# Mutating a minibinder against a Francisella DUF1353 protein

The binder covers an exposed strand near the N terminus of a DUF1353 domain-containing protein from Francisella, along with a neighbouring loop and a small helical patch. Its second strand pairs with the target strand, while its first helix lies against the loop. All structures and binding effects here are computed, and none is measured experimentally.

Target sequence: MNQLVVSVNDSNRVVYLGFEYKNIVVPQGFEFNGNSIPRAFNWFLGKYEYLQASCVHDYLYNSRSNKLNISRKQADEIYKKILIELGCPKLKAHICYFFIRFFGSKYYKK

Starting binder: MYRIKMEVEDEELKKFVEKNLPELVKFALEHGRTLEIQQGKNAYEARVDPEKKELIVSEKPPN

Modelled complex:
């Protein structure tokens, strides 16, 4: 997995170099707020924990990724996959996945 | 022109910083002097010192 370089903008992170995960490229300048779906979830997974996962996931929920034709379910599956790749325990990643499946639909802007 | 000062031992990170040095320096100077680099599970900080012309890479302090 490539390195993710960000700068801080208040509580948000801004992608500093284009970040690539497989064939998905999150462009320089993309601003995201980490694991915030919903905000109460941060008691279970830190807002900036496994930041590469939230970076890609937030991008795939954003209309700027519309050309990729990636559904909300596919985006959530990719999020879980990245969490596991970063060393998140599989049970924890699965719980996070179901949390975003249940609460995430209003944040999907495609 | 900028030198890399590695305060951590990580060859993959060093190679990444060497490869991207001009862009890292450019953006740090334009937007602030500190960048966060995530490499797998690990978090690092890159700071720019324009007086010494150095990019300094260290472990990110705990939140």
């Amino acid at each position: 997995m490539n390195q993710l370089v960000v700068s801080v903008n208040d509580s948000n992170r801004v992608v500093y170099l284009g970040f690539e995960y497989k064939n998905i490229v999150v462009p320089q300048g993309f601003e995201f707020n980490g694991n915030s779906i919903p905000r109460a979830f941060n008691w279970f997974l830190g807002k900036y924990e496994y930041l590469q996962a939230s970076c890609v996931h937030d991008y795939l929920y954003n209309s700027r990724s519309n050309k990729l034709n990636i559904s909300r379910k596919q985006a959530d599956e990719i999020y879980k996959k990245i969490l596991i790749e970063l060393g998140c325990p599989k049970l924890k990643a699965h719980i996070c996945y179901f949390f975003i499946r249940f609460f995430g639909s209003k944040y999907y802007k495609k | 022109m900028y030198r890399i000062k590695m305060e951590v031992e990580d060859e993959e990170l060093k190679k990444f910083v060497e490869k991207n040095l001009p862009e890292l320096v450019k953006f740090a100077l334009e937007h602030g002097r500190t960048l966060e680099i995530q490499q797998g599970k690990n978090a690092y900080e890159a700071r720019v010192d324009p007086e010494k012309k150095e990019l300094i890479v260290s472990e990110k302090p705990p939140n």

Each step mutates the working design, the best binder so far, and is judged against it. Residues belong to the binder unless marked as the target's.

## Leucine 24 to methionine, phenylalanine 27 to glycine

Q: What do these first-helix mutations do?

A: Predicted affinity rises sharply, and both enter the working design. Gly27 gives up the ring's contacts with target Tyr16, Leu17 and Gln28 but keeps its backbone hydrogen bond to that tyrosine. Met24 only grazes target Val5, where leucine packed. Meanwhile Phe16, Glu23 and His31 gain contacts with target Leu17, Tyr16 and Ser7, respectively. Removing bulk may let the helix settle better, though neither mutation is tested alone.

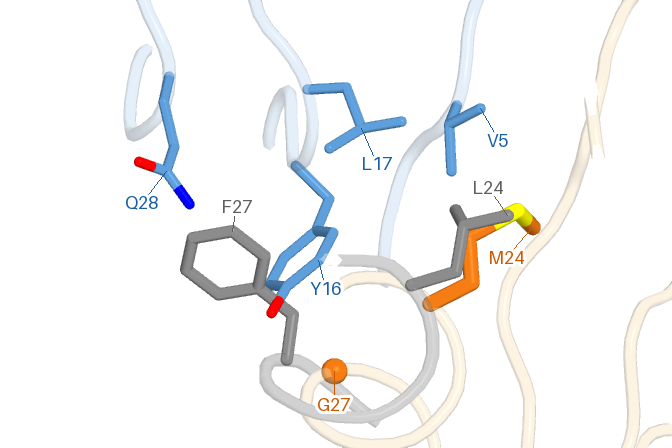
Gly27 and Met24 near target Val5, Tyr16 and Leu17, with old side chains gray, new ones orange and target residues blue. Here and below, any dashes link polar atoms that lie close in one sampled model; the text follows the consensus of the predictions, so the two can differ.

## Glutamate 23 to aspartate, lysine 41 to arginine

Q: How do these charge-preserving helix and loop swaps fare?

A: They are predicted to be tolerated, and the working design stays. Residue 23 bonds to target Tyr16 through its backbone, which aspartate also supplies. Either side chain at 41 only brushes target Leu86.

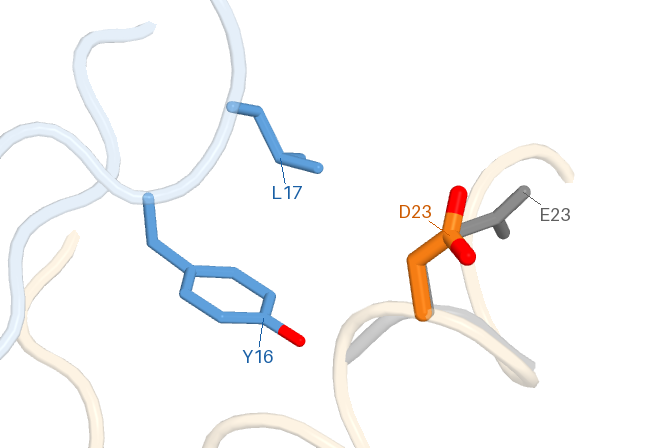
Glutamate 23 to aspartate, beside target Tyr16 and Leu17.

## Glutamate 23 to alanine, glutamine 39 to asparagine

Q: What follows from shortening these helix and strand residues?

A: Computed binding goes down, so neither is kept. Ala23 retains the backbone bond, but Asn39 moves its hydrogen bond from target Gln3 to target Gln52. Despite new contacts nearby, Phe16 leaves target Leu17 and Ile37 leaves target Val5, suggesting a cost in hydrophobic packing.

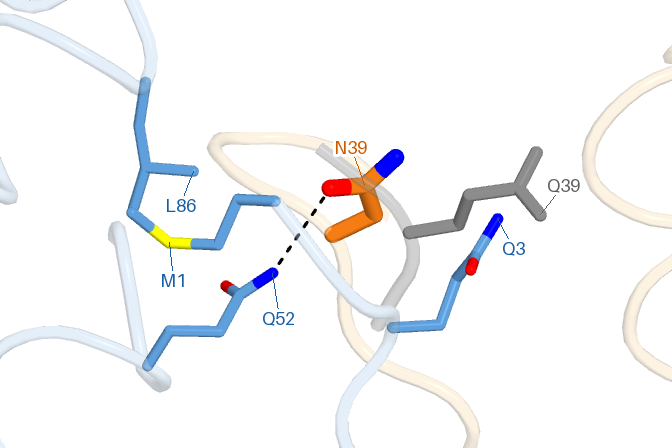
Glutamine 39 to asparagine, with target Gln3 and Gln52.

## Phenylalanine 16 to glutamine, isoleucine 37 to valine

Q: What if this helix residue turns polar and this strand residue shrinks?

A: The pair is predicted to be severely damaging and is dropped. Both original side chains rest on target Gln3 and Val5. The mutant cannot be placed reliably, so lost nonpolar cover is only a possible explanation.

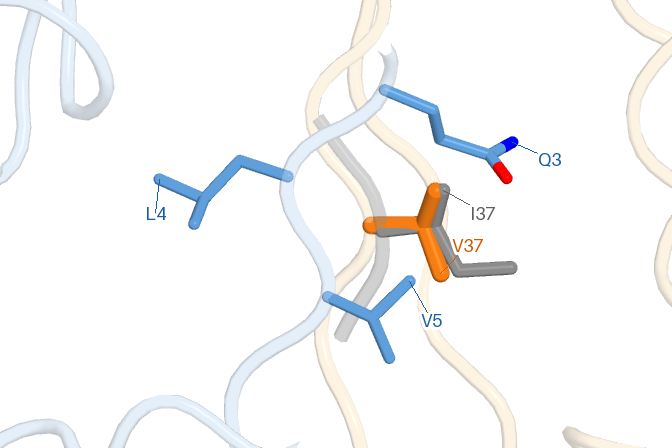
Isoleucine 37 to valine, near target Gln3, Leu4 and Val5.

## Glutamine 38 to serine, lysine 41 to leucine

Q: How does a smaller strand residue combine with a nonpolar loop residue?

A: This is expected to reduce affinity, leaving the working design unchanged. Ser38 keeps the backbone pairing with target Leu4 but loses packing against that residue and target Gln52. Leu41 finds target Glu49 and Tyr50, apparently without compensating.

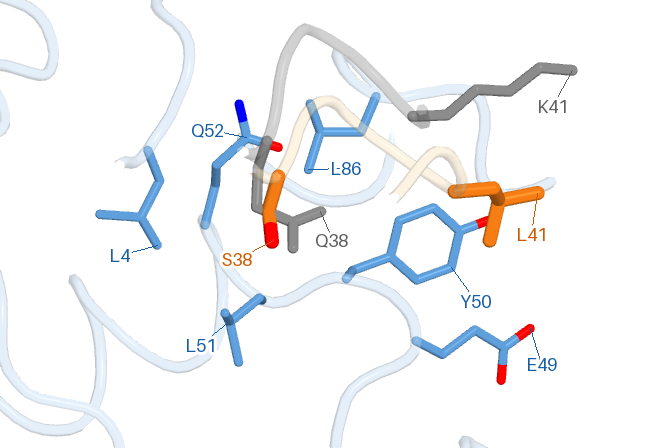
New Ser38 and Leu41 amid target Leu4, Glu49, Tyr50 and Gln52.

## Leucine 35 to lysine, glycine 40 to glutamate

Q: What happens with new charges in the second strand and following loop?

A: Predicted affinity falls, and both are discarded. Lys35 hydrogen-bonds to target Ser7 but no longer covers target Val5, and His31 loses its packing. Glu40 preserves the backbone bond to target Gln52. Leucine probably suits the nonpolar valine better than a charged side chain does.

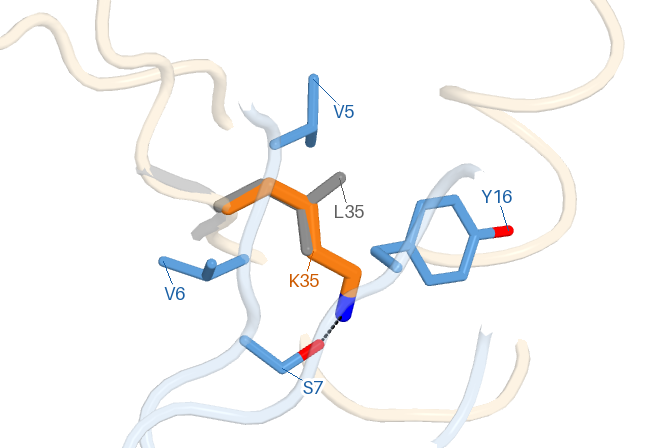
Leucine 35 to lysine, with target Val5, Ser7 and Tyr16.

## Glutamate 12 to asparagine, phenylalanine 16 to valine

Q: How does the binder respond to these smaller helix residues?

A: Computed binding drops steeply, so the working design stands. Residue 12 skims target Gln3 either way. Val16 also reaches that glutamine but misses target Val5 and Leu17, making the lost ring the likelier cause.

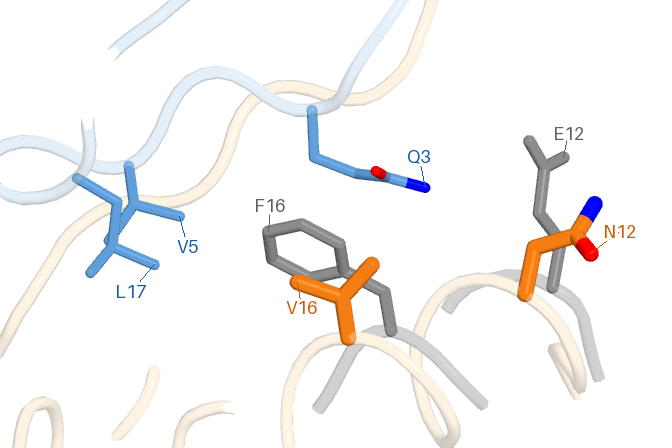
New Val16 and Asn12 near target Gln3, Val5 and Leu17.

## Phenylalanine 16 to tyrosine, lysine 26 to leucine

Q: What comes of adding a hydroxyl and removing a charge on the helix?

A: The step is predicted to impair binding and is not kept. Tyr16 holds target Gln3 and Val5 but loses target Leu17, while residue 26 stays peripheral. The hydroxyl may sit poorly in this largely nonpolar patch.

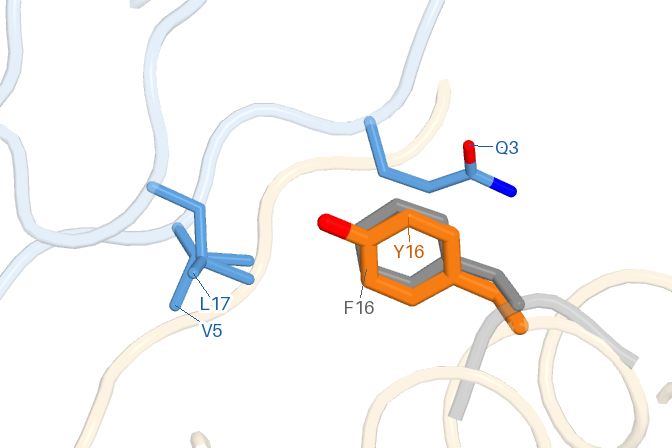
Phenylalanine 16 to tyrosine, with target Gln3, Val5 and Leu17.

## Glutamate 23 to alanine, glutamine 38 to tyrosine

Q: What does a trimmed helix residue do alongside an aromatic strand residue?

A: The pair is expected to enhance affinity, and both join the working design. The backbone bonds to target Tyr16 and Leu4 persist. Like glutamine, Tyr38 lies against target Leu51 and Gln52, though packing with target Leu4 is lost. The ring may cover the helical patch better, but no new contact explains the gain.

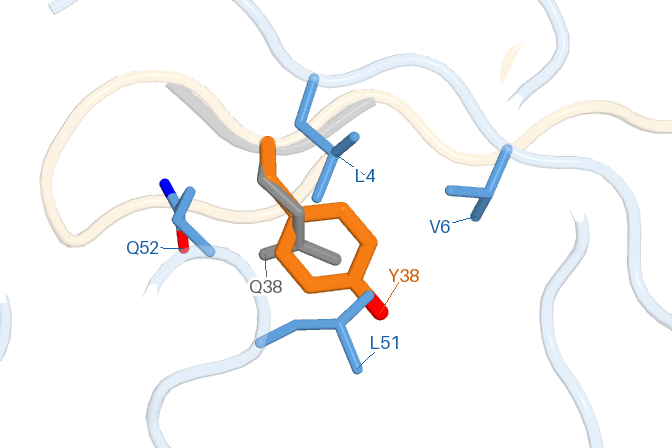
Glutamine 38 to tyrosine, near target Leu4, Leu51 and Gln52.

## Leucine 13 to valine, glutamine 39 to asparagine

Q: What if these helix and strand residues each lose a carbon?

A: Predicted affinity holds about level, and neither is adopted. Asn39 keeps the hydrogen bond to target Gln3 this time. Residue 13 goes from no lasting contact to a faint one with that glutamine.

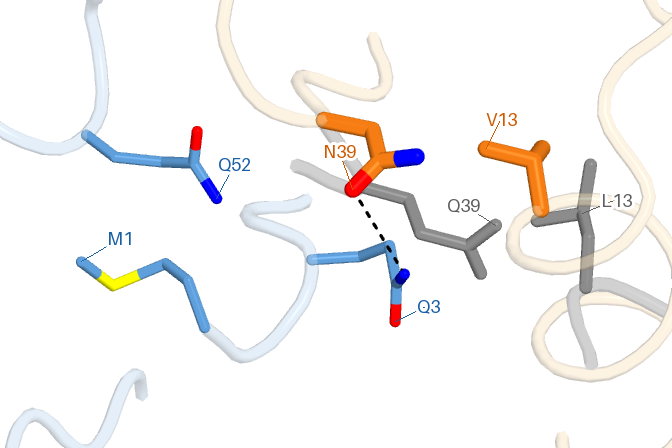
New Asn39 and Val13 with target Met1, Gln3 and Gln52.

## Glutamine 39 to asparagine, lysine 41 to valine

Q: How does the same strand mutation fare beside a branched loop residue?

A: Computed binding goes far down, and the pair is dropped. Asn39 still bonds to target Gln3, and Val41 sits more firmly on target Leu86, so the contacts offer no explanation. The previous step's tolerance of Asn39 casts suspicion on valine.

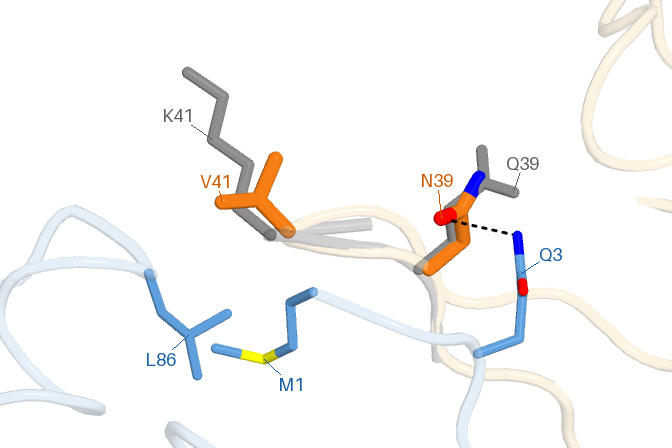
New Asn39 and Val41 near target Gln3 and Leu86.

## Arginine 33 to glycine, glutamine 39 to asparagine

Q: What if the accompanying mutation lies in the loop before the strand?

A: There is little change in predicted binding, and the working design stays. Neither residue at 33 makes lasting contact. Asn39 still touches target Gln3 but bonds to target Gln52 instead, apparently an acceptable trade here.

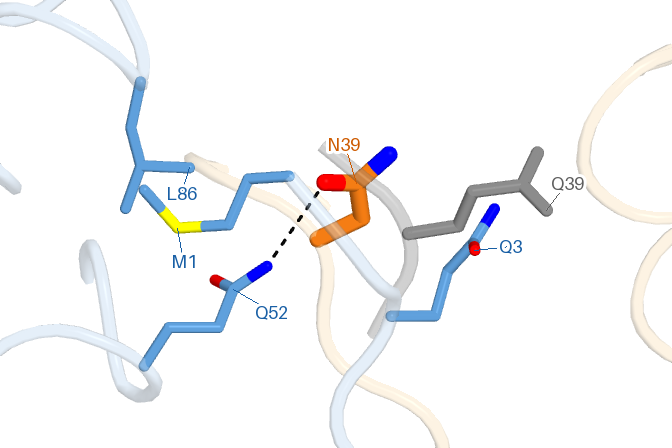
Glutamine 39 to asparagine, beside target Gln3 and Gln52.

## Phenylalanine 16 to tyrosine, glutamate 36 to lysine

Q: What does a strand charge reversal do together with a helix hydroxyl?

A: It is predicted to impair binding greatly, so neither is retained. Tyr16 keeps the ring's contacts this time. Lys36 still pairs with target Val6 through its backbone but loses the salt bridge to target Arg13. Replacing attraction with a like charge plausibly contributes.

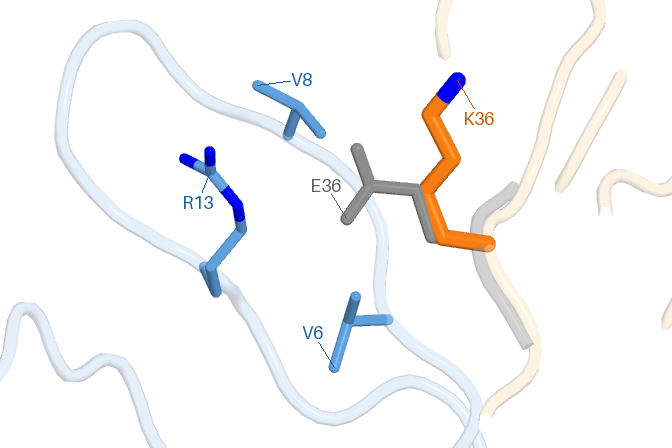
Glutamate 36 to lysine, with target Val6, Val8 and Arg13.

## Alanine 23 to tyrosine, tyrosine 38 to isoleucine

Q: What happens when the helix gains a ring and the strand loses one?

A: Predicted affinity declines, and the working design stands. Both backbone bonds survive, and Ile38 adds packing with target Leu4. Glu36 loses its packing against target Arg13, but the contacts give no clear cause.

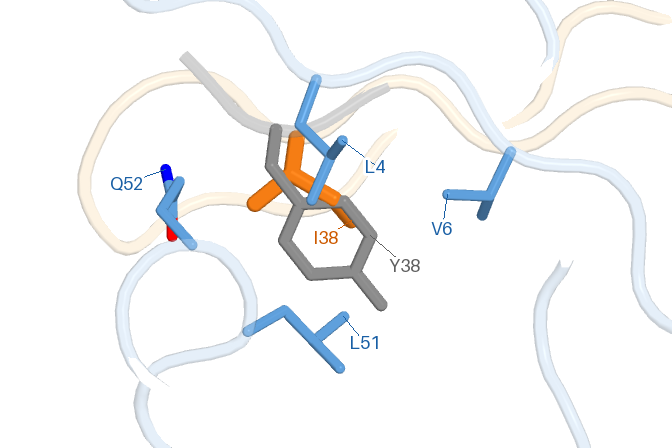
Tyrosine 38 to isoleucine, near target Leu4, Leu51 and Gln52.

## Glutamine 39 to aspartate, alanine 43 to proline

Q: How do these second- and third-strand mutations fare?

A: They are predicted to be damaging and are set aside. Asp39 touches target Gln3 without glutamine's hydrogen bond. Residue 43 remains off the interface, but proline lacks a backbone NH and could disturb the binder's sheet.

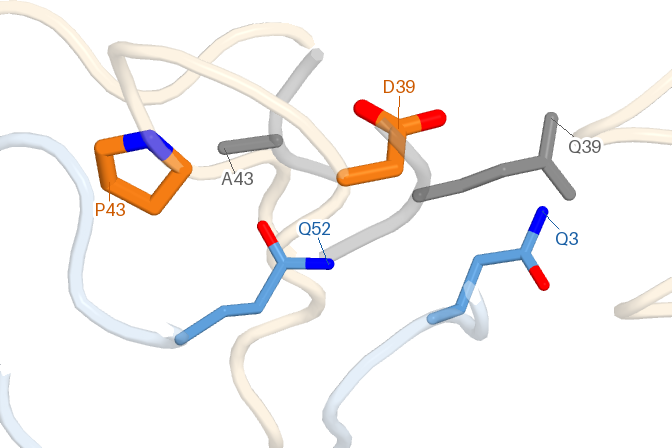
New Asp39 and Pro43 with target Gln3 and Gln52.

## Phenylalanine 16 to leucine, leucine 35 to threonine

Q: What results from smaller side chains at these helix and strand positions?

A: Computed binding falls sharply, and neither is kept. Leu16 misses target Leu17, while Thr35 only brushes target Val5 and Val6. Gly27 and His31 also lose hold of target Tyr16. Despite some new contacts, the hydrophobic centre seems underfilled.

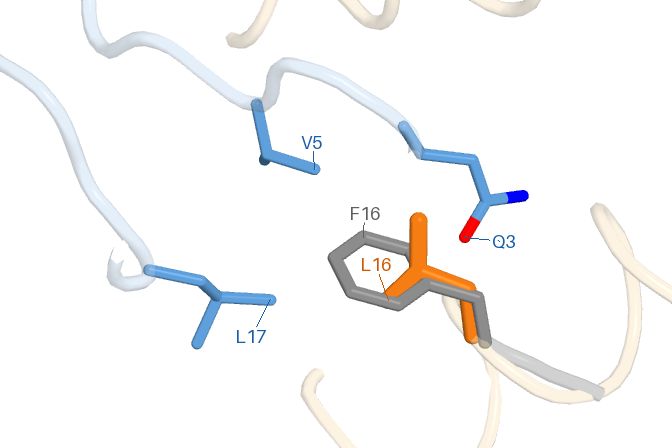
Phenylalanine 16 to leucine near target Gln3, Val5 and Leu17, with the old binder overlaid on the new pose.

## The final design

The best design carries leucine 24 to methionine, phenylalanine 27 to glycine, glutamate 23 to alanine and glutamine 38 to tyrosine. Its predicted binding is far better than the starting binder's, and its interface is modelled with confidence.

Final binder: MYRIKMEVEDEELKKFVEKNLPAMVKGALEHGRTLEIYQGKNAYEARVDPEKKELIVSEKPPN

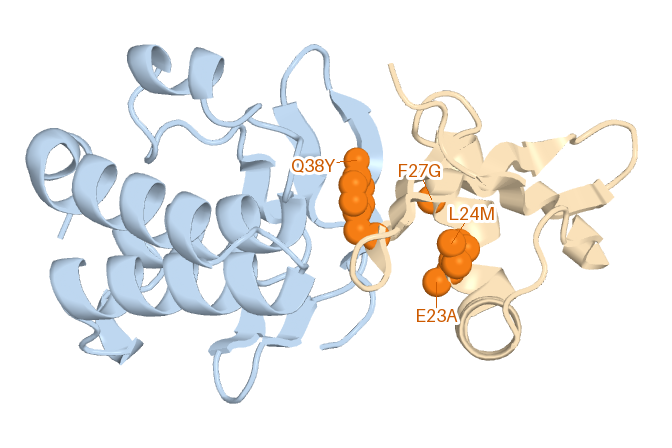
The final complex, with the target pale blue, the binder pale orange and side chains that differ from the start as orange spheres.

## What this target wants

The predictions favor a binder strand whose backbone pairs with target Leu4 and Val6, with hydrophobic Phe16, Leu35 and Ile37 around target Val5. They also favor an acid at 36 facing target Arg13, and tyrosine at 38 against target Leu51 and Gln52. Small residues at 23 and 27 appear to suit target Tyr16, which bonds to their backbone. At 39, glutamine bonds to target Gln3, and asparagine is only sometimes tolerated.

The predictions disfavor replacing Phe16, even with tyrosine, as well as polar residues at 35, lysine at 36, serine or isoleucine at 38, aspartate at 39, branched nonpolar residues at 41 and proline at 43. Because every step pairs two mutations, these single-position preferences remain inferences.